User: The target is a DUF3848 domain-containing protein.

Target sequence: MEEKYFLPVLEAKKQIAIKAISACNEYTSRFGLFLTPSEVNEIVRCQHETLKEMGRIELGQSIIPKLIYEFCDSQYVSQDNYVQILEEFQEMFYYFKNESLEDLSDDELISGMKKYFDNECQGSIERLRSTYLENMCKNSRYDYDLYGDMYEEYDEKDGGDFGEDV

Starting minibinder: SHLSEESVKELEKVAIASYEKVSGQEPTISTRQESGEIIFRLKSDSGILVVLRIPVLPGETVAEISEEIVHEFDLVKEVFQ

The predicted pose of the binder on its target:
Amino acid sequence: MEEKYFLPVLEAKKQIAIKAISACNEYTSRFGLFLTPSEVNEIVRCQHETLKEMGRIELGQSIIPKLIYEFCDSQYVSQDNYVQILEEFQEMFYYFKNESLEDLSDDELISGMKKYFDNECQGSIERLRSTYLENMCKNSRYDYDLYGDMYEEYDEKDGGDFGEDV
Amino acid sequence: SHLSEESVKELEKVAIASYEKVSGQEPTISTRQESGEIIFRLKSDSGILVVLRIPVLPGETVAEISEEIVHEFDLVKEVFQ
């Protein structure tokens, strides 16, 4: 009973998302970025499959426009990779939200993804995926020692060298 | 602007009731406000996570936001009408 009701809800949410994403073209055209109706439909279908796999139902406002507005001014986003960027980053967003147990807000996560993508990752999608996953998995806050686990992550830069004892 | 803690608690009660109506289960809830939105995250022991993002417009009342929450959860019932 409950499962058959999810399909109609998800379809209605697809149409709302299509409208919201299409509306972003008015703004992104200034950056040379435009999504055709076919591309918008593909992105929404991809998001729907991601949400289904992650066991998430999203109501109200879509996060896809937030990704669009945050990334459209990136020097590493062009018309050639625009759809790929959006599809991979929405998947990455939901993966990190699930893995972090929702520790970061939506805006914090998206902003962090943008900063890493443009800076540390130099526009590499694969590097962003591995960097964020690694940070989320290893970045448990441990405040027992002010020099402790935060500075042990710095030891990865130095970690090939053993200490004086060895 | 920002909703008061009392307004947020009132809205959480609406979201919890709405989730229970659809899922038949009592959820846990967490709430954030950011970028002119209020965001509710509701999850039951069965693992169904619902994330609801509602814009908070200047001058909007708790009653108006409550109606949006109920409307978002009632989409399934509109399909039968």
């Amino acid at each position: 009973m409950e499962e058959k009701y999810f399909l109609p809800v998800l379809e209605a949410k697809k149409q709302i998302a299509i409208k919201a994403i299409s509306a972003c073209n008015e703004y992104t055209s200034r950056f040379g970025l435009f999504l055709t109706p076919s591309e918008v439909n593909e992105i929404v279908r991809c998001q729907h499959e991601t949400l289904k796999e992650m066991g998430r139902i999203e109501l109200g406002q879509s996060i896809i426009p937030k990704l669009i507005y945050e990334f459209c001014d990136s020097q590493y986003v062009s018309q050639d990779n625009y759809v790929q960027i959006l599809e991979e980053f929405q998947e990455m967003f939901y993966y990190f939200k699930n893995e972090s147990l929702e520790d970061l807000s939506d805006d914090e996560l998206i902003s962090g993804m943008k900063k890493y993508f443009d800076n540390e990752c130099q526009g590499s999608i694969e590097r962003l995926r591995s960097t964020y996953l690694e940070n989320m998995c290893k970045n448990s806050r441990y405040d027992y020692d002010l020099y402790g686990d935060m500075y042990e992550e710095y030891d990865e830069k130095d970690g090939g060298d053993f200490g004086e004892d060895v | 602007s920002h909703l008061s803690e009392e307004s947020v608690k009132e809205l959480e009660k609406v979201a919890i009731a709405s989730y229970e109506k659809v899922s038949g289960q009592e959820p846990t809830i967490s709430t954030r406000q950011e970028s002119g939105e209020i965001i509710f995250r509701l999850k039951s022991d069965s693992g169904i996570l619902v994330v609801l993002r509602i814009p908070v417009l200047p001058g909007e009342t708790v009653a108006e936001i409550s109606e949006e929450i109920v409307h978002e959860f009632d989409l399934v019932k509109e399909v039968f009408q």

Advisor: Every structure and binding outcome here is computed rather than measured.

User: In the binder, E34 hydrogen-bonds to target S105, D106 and D107, S35 bonds to D107, V51 pairs with the backbone of I57 and L59, and P55 touches Q61. Is E34R/S35Y/V51D/P55G a predicted improvement or regression over the starting baseline?

Advisor: A regression. R34 and D51 form salt bridges with target D107 and R56, respectively, but Y35 loses its hydrogen bond and G55 only grazes Q61. Those losses may outweigh the new charge pairs.

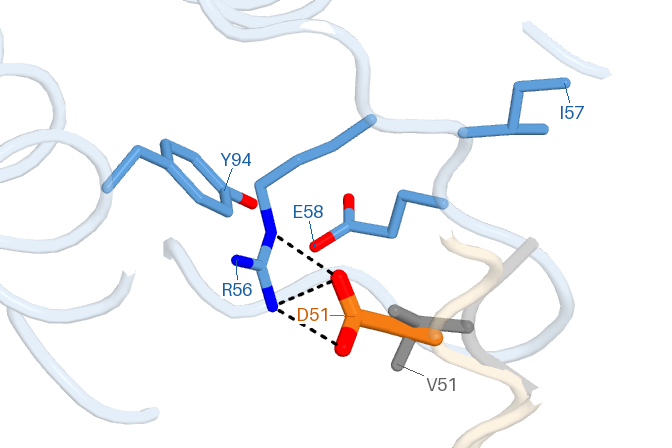
V51D, with the old side chain gray, the new one orange, and target R56, I57, E58 and Y94 blue. These views use one predicted model apiece and draw its polar contacts as dashes; the text follows the consensus of the predictions, so the two can differ.

User: Binder V22 and G24 have no steady target contact, while E37 forms a salt bridge with target K66. Is V22H/G24Y/E34K/E37D harmful or helpful to the modelled complex?

Advisor: Very harmful. The binder sits differently, with K34 just brushing target D158 and D37 brushing Q61. Losing the polar contacts of both glutamates may be responsible.

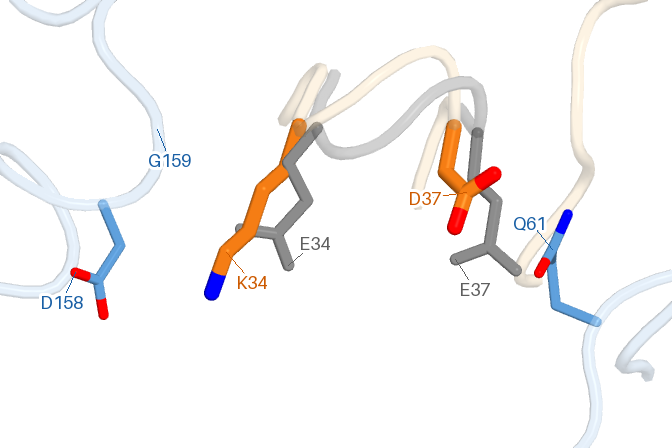
E34K/E37D near target Q61, D158 and G159, with the old binder overlaid on the new pose.

User: Binder R53 forms salt bridges with target E58 and D106, V76 touches V9, and V79 touches P8. Is S35T/R53N/V76Y/V79L expected to strengthen the hold?

Advisor: No, predicted binding gets much weaker. N53 keeps the backbone bonds to target L59 and Q61 but loses both salt bridges, a likely cost. Y76 reaches target K13 and L59, while T35 scarcely meets D107 and L79 loses contact.

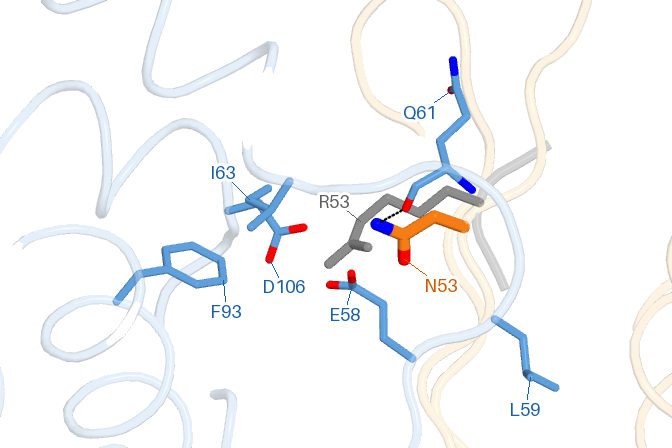
R53N beside target E58, L59, Q61 and D106.

User: S23W/E34K/E37Q/R53E changes binder S23, which has no steady contact, along with the partners of target K66, E58 and D106. Is it a predicted improvement or regression?

Advisor: A regression. The binder shifts: W23 meets target Y5 and I57, K34 pairs with D103, and Q37 touches S105. E53 pairs with target K97 but lies near the like-charged D106 and loses its strand pairing, which probably hurts.

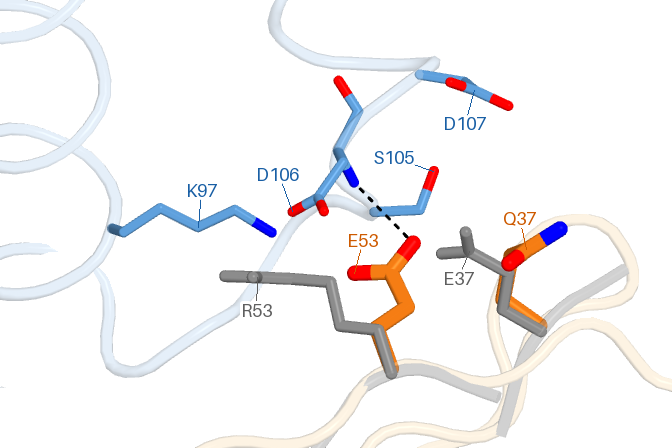
R53E/E37Q near target K97, S105 and D106, with the old binder overlaid on the new pose.

User: Binder V51 bonds through its backbone, and E72 lies against target L59 and G60, hydrogen-bonding to the latter. Is V51W/E72W predicted to harm or help?

Advisor: Neither; it is roughly neutral, so the baseline stays. W51 keeps its backbone bonds and adds packing against target L51, R56 and Y94. W72 reaches target I16 but gives up the G60 bond, so gains and losses may cancel.

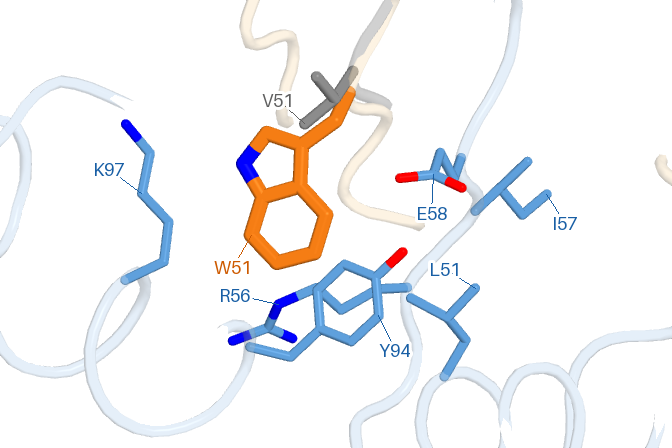
V51W among target L51, R56, I57 and Y94.

User: Binder V50 and F73 rest on target L59, while E34 and R53 both engage D106. Does E34T/V50W/R53W/F73W strengthen predicted binding?

Advisor: No, it is predicted to be far weaker, and no reliable pose emerges to read contacts from. The tryptophans may crowd target L59, and W53 cannot replace arginine's charge.

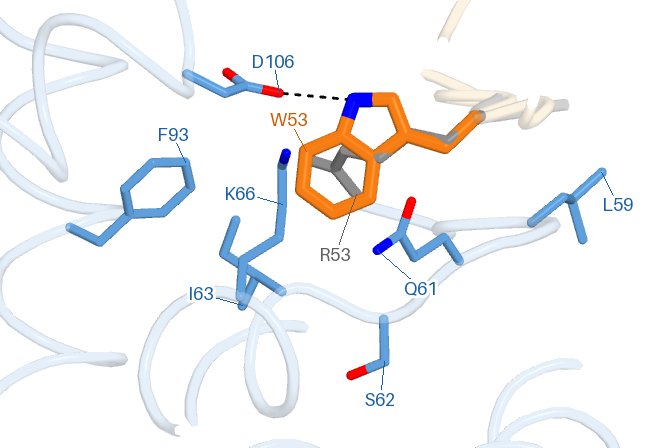
R53W with target L59, Q61, I63 and D106.

User: Binder L52, like V50, packs against target L59. Is V22E/V50E/L52R/R53N an improvement or a regression in the predictions?

Advisor: A large regression, again with the binder's placement uncertain. Charged side chains are probably poor partners for target L59, since burying them strips away their water, though R53 is lost here too.

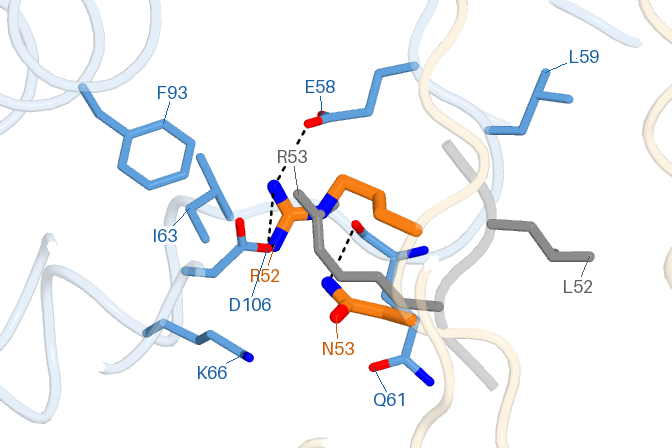
R53N/L52R with target E58, L59, Q61 and D106.

User: Binder K9 makes no steady contact, and E37 pairs with target K66. Is K9R/E37Y expected to be harmful or helpful?

Advisor: Harmful. R9 stays off the target, and Y37 trades the salt bridge for packing against target Q61 and K66. Binder E34 and S35 lose their hydrogen bonds to S105 and D107, respectively, suggesting that the ring disturbs the neighbouring loop.

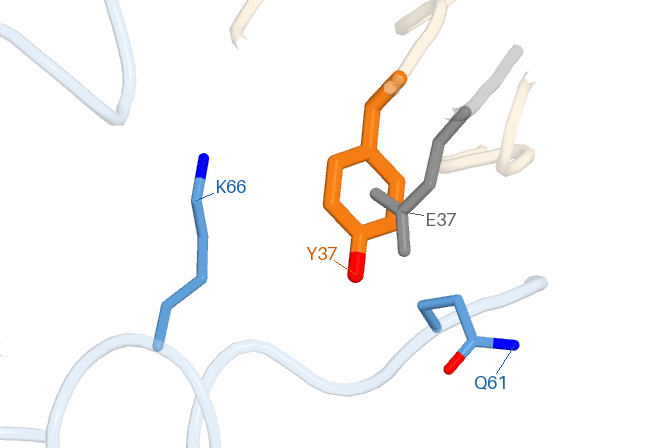
E37Y beside target Q61 and K66.

User: Binder L75 only grazes target V9, whereas E34 and V51 make hydrogen bonds. Does V22H/E34N/V51L/L75F tighten the modelled hold?

Advisor: No, predicted binding falls sharply. F75 packs against target V9, A12 and K13, and L51 keeps the backbone pairing. However, N34 hardly reaches target D107 and binder S35 loses its bond there, which may contribute to the drop.

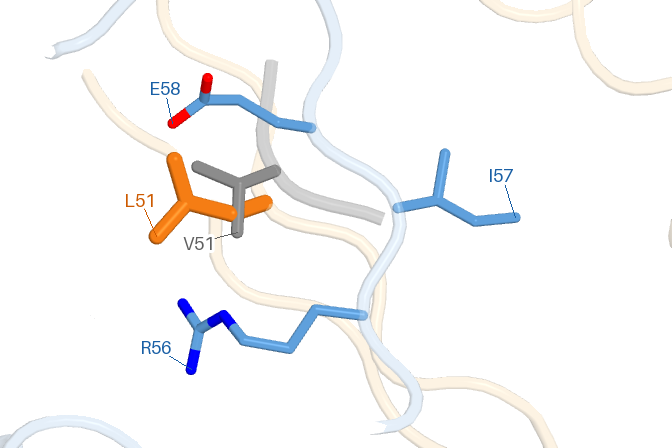
V51L beside target R56, I57 and E58.

User: Binder R32 bonds to the backbone of target E102 and D103, and F80 brushes Y5. Is R32Y/E34D/R53H/F80I a computed improvement or regression?

Advisor: A regression. Y32 bonds to target K97 and D106, D34 keeps the bonds to the D106 and D107 backbone, and I80 has no steady contact. H53 hydrogen-bonds to target E58, probably a poor substitute for arginine's salt bridges.

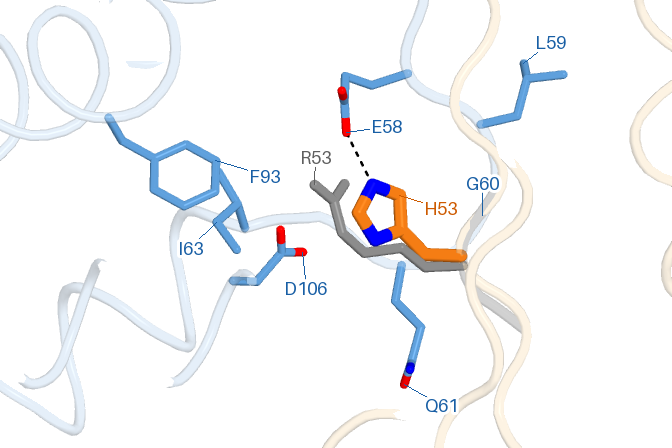
R53H among target E58, L59, Q61 and D106.

User: Binder I48 touches target F6 and I57, while V51, E72 and F73 all meet L59. Is I48Y/V51Q/E72Y/F73Y predicted to strengthen binding?

Advisor: No, it is predicted to weaken it. Y48 lies along target G55 to I57, Q51 keeps the backbone pairing, Y72 loses the G60 bond, and Y73 barely reaches L59. Binder R53 also loses its bridge to E58, so both packing and charge pairing may suffer.

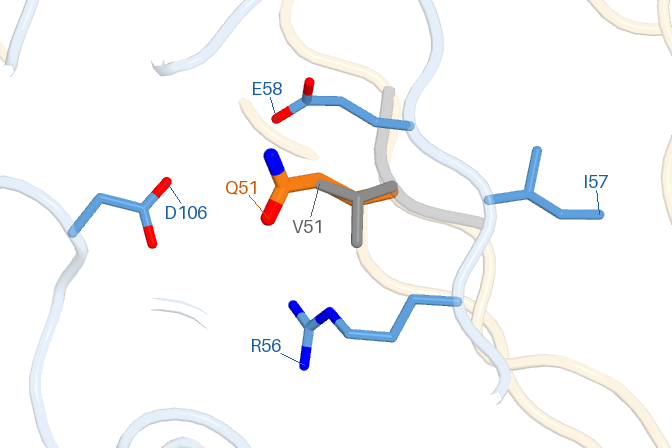
V51Q near target R56, I57, E58 and D106.

User: Binder R32 bonds to target E102 and D103, and P55 rests on Q61. Is R32S/P55L harmful or helpful to the predicted complex?

Advisor: Helpful, and this design becomes the baseline. S32 has no steady contact, L55 still packs against target Q61, and binder L49 moves from target R56 to E102. The arginine's bonds appear dispensable, and leucine may suit the strand better than proline, but neither change is tested alone.

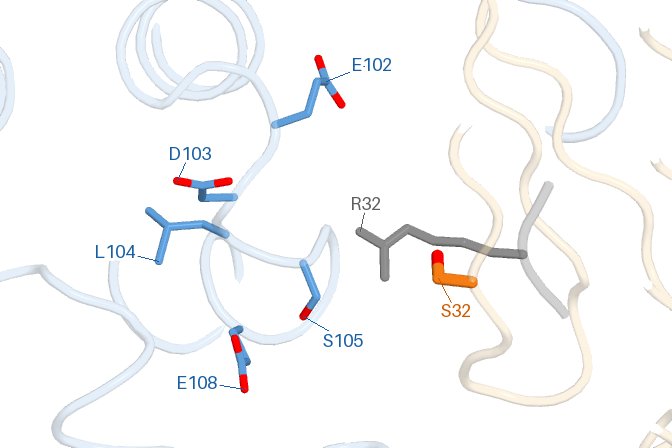
R32S near target E102, D103 and S105.

User: In this baseline, binder H2 has no steady contact, and E34 bonds to the backbone of target D106 and D107. Is H2N/E34H a predicted improvement or regression?

Advisor: A regression. N2 stays off the target, H34 only skims target D107, and binder S35 loses its bond there. The lost hydrogen bonds are the likely cause.

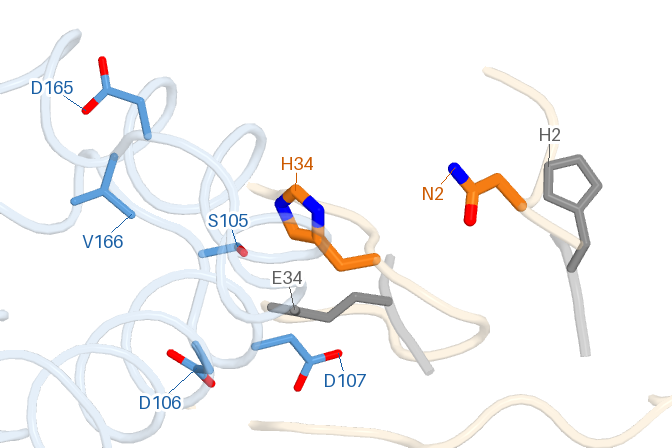
E34H/H2N with target D106, D107, D165 and V166.

User: Binder E34 makes those same bonds, and L75 now rests on target V9. Does E34L/L75F strengthen the predicted hold?

Advisor: No, predicted binding stays roughly where it was, and the baseline is kept. L34 packs against target D107, and F75 against V9, A12 and K13. Binder S35 keeps its bond, which together with the added packing may make losing the glutamate tolerable.

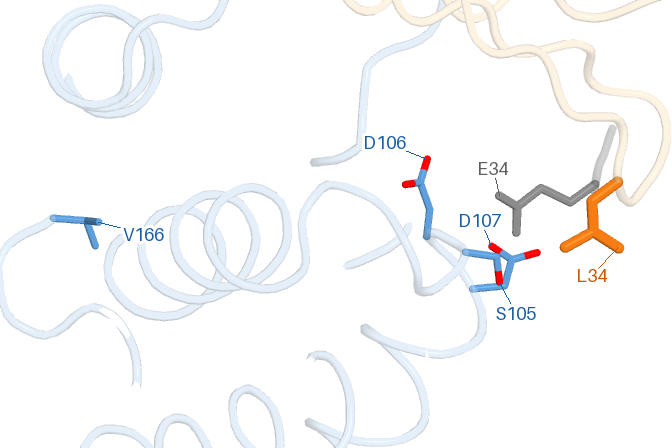
E34L beside target S105, D106 and D107.

User: Binder H2, T28 and I29 lack steady contacts, while E37 touches target Q61 and pairs with K66. Is H2R/T28V/I29H/E37L expected to harm or help?

Advisor: To help, and these changes are kept. L37 packs against target Q61 without the salt bridge, and the other new residues make no steady contact. The K66 pairing seems unnecessary, but the contacts do not explain the gain.

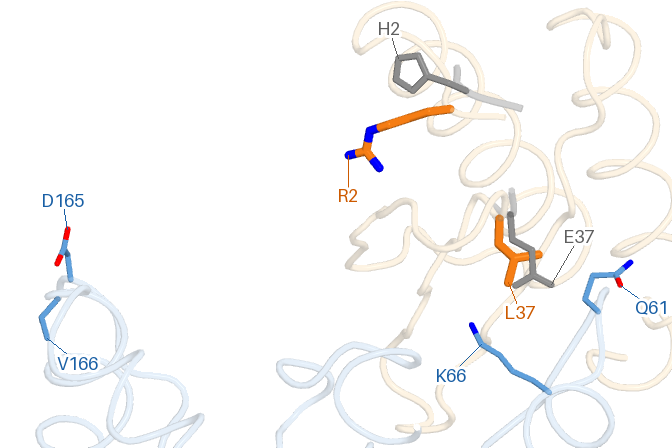
E37L/H2R with target Q61, K66, D165 and V166.

User: Which design comes out best overall?

Advisor: The best predicted binder carries H2R/T28V/I29H/R32S/E37L/P55L: SRLSEESVKELEKVAIASYEKVSGQEPVHSTSQESGLIIFRLKSDSGILVVLRILVLPGETVAEISEEIVHEFDLVKEVFQ

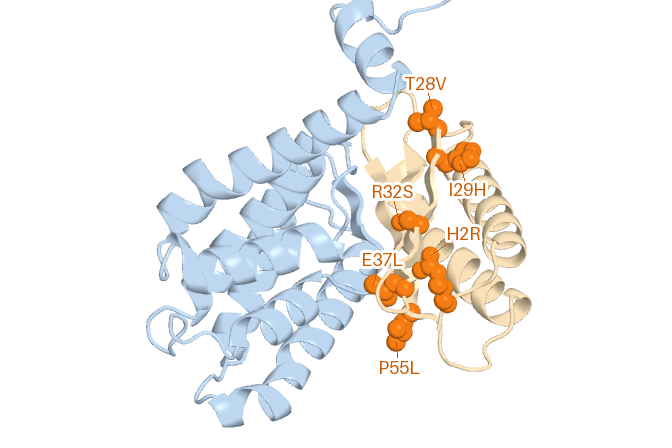
The final complex, with the target pale blue, the binder pale orange, and side chains that differ from the start as orange spheres.

User: What does this target want from a binder?

Advisor: The predictions favor a binder strand whose L49, V51 and R53 pair with the target backbone from G55 to Q61. Beside it, hydrophobic binder residues I48, V50, L52, F73, V76, V79 and F80 cover target I57 and L59.

They also favor binder R53 bridging target E58 and D106, R41 pairing with E102, and S35 bonding to D107. Binder E34 holds the backbone of target D106 and D107, although leucine there is tolerated alongside L75F. Leucines at binder positions 37 and 55 sit against target Q61 in the best design.

Because changes come in groups, what to avoid is an inference: replacing binder R53, putting charges or bulkier rings at positions 50, 52 or 73, and disturbing the S35 hydrogen bond. Extra aromatic contacts alone bring no clear predicted gain.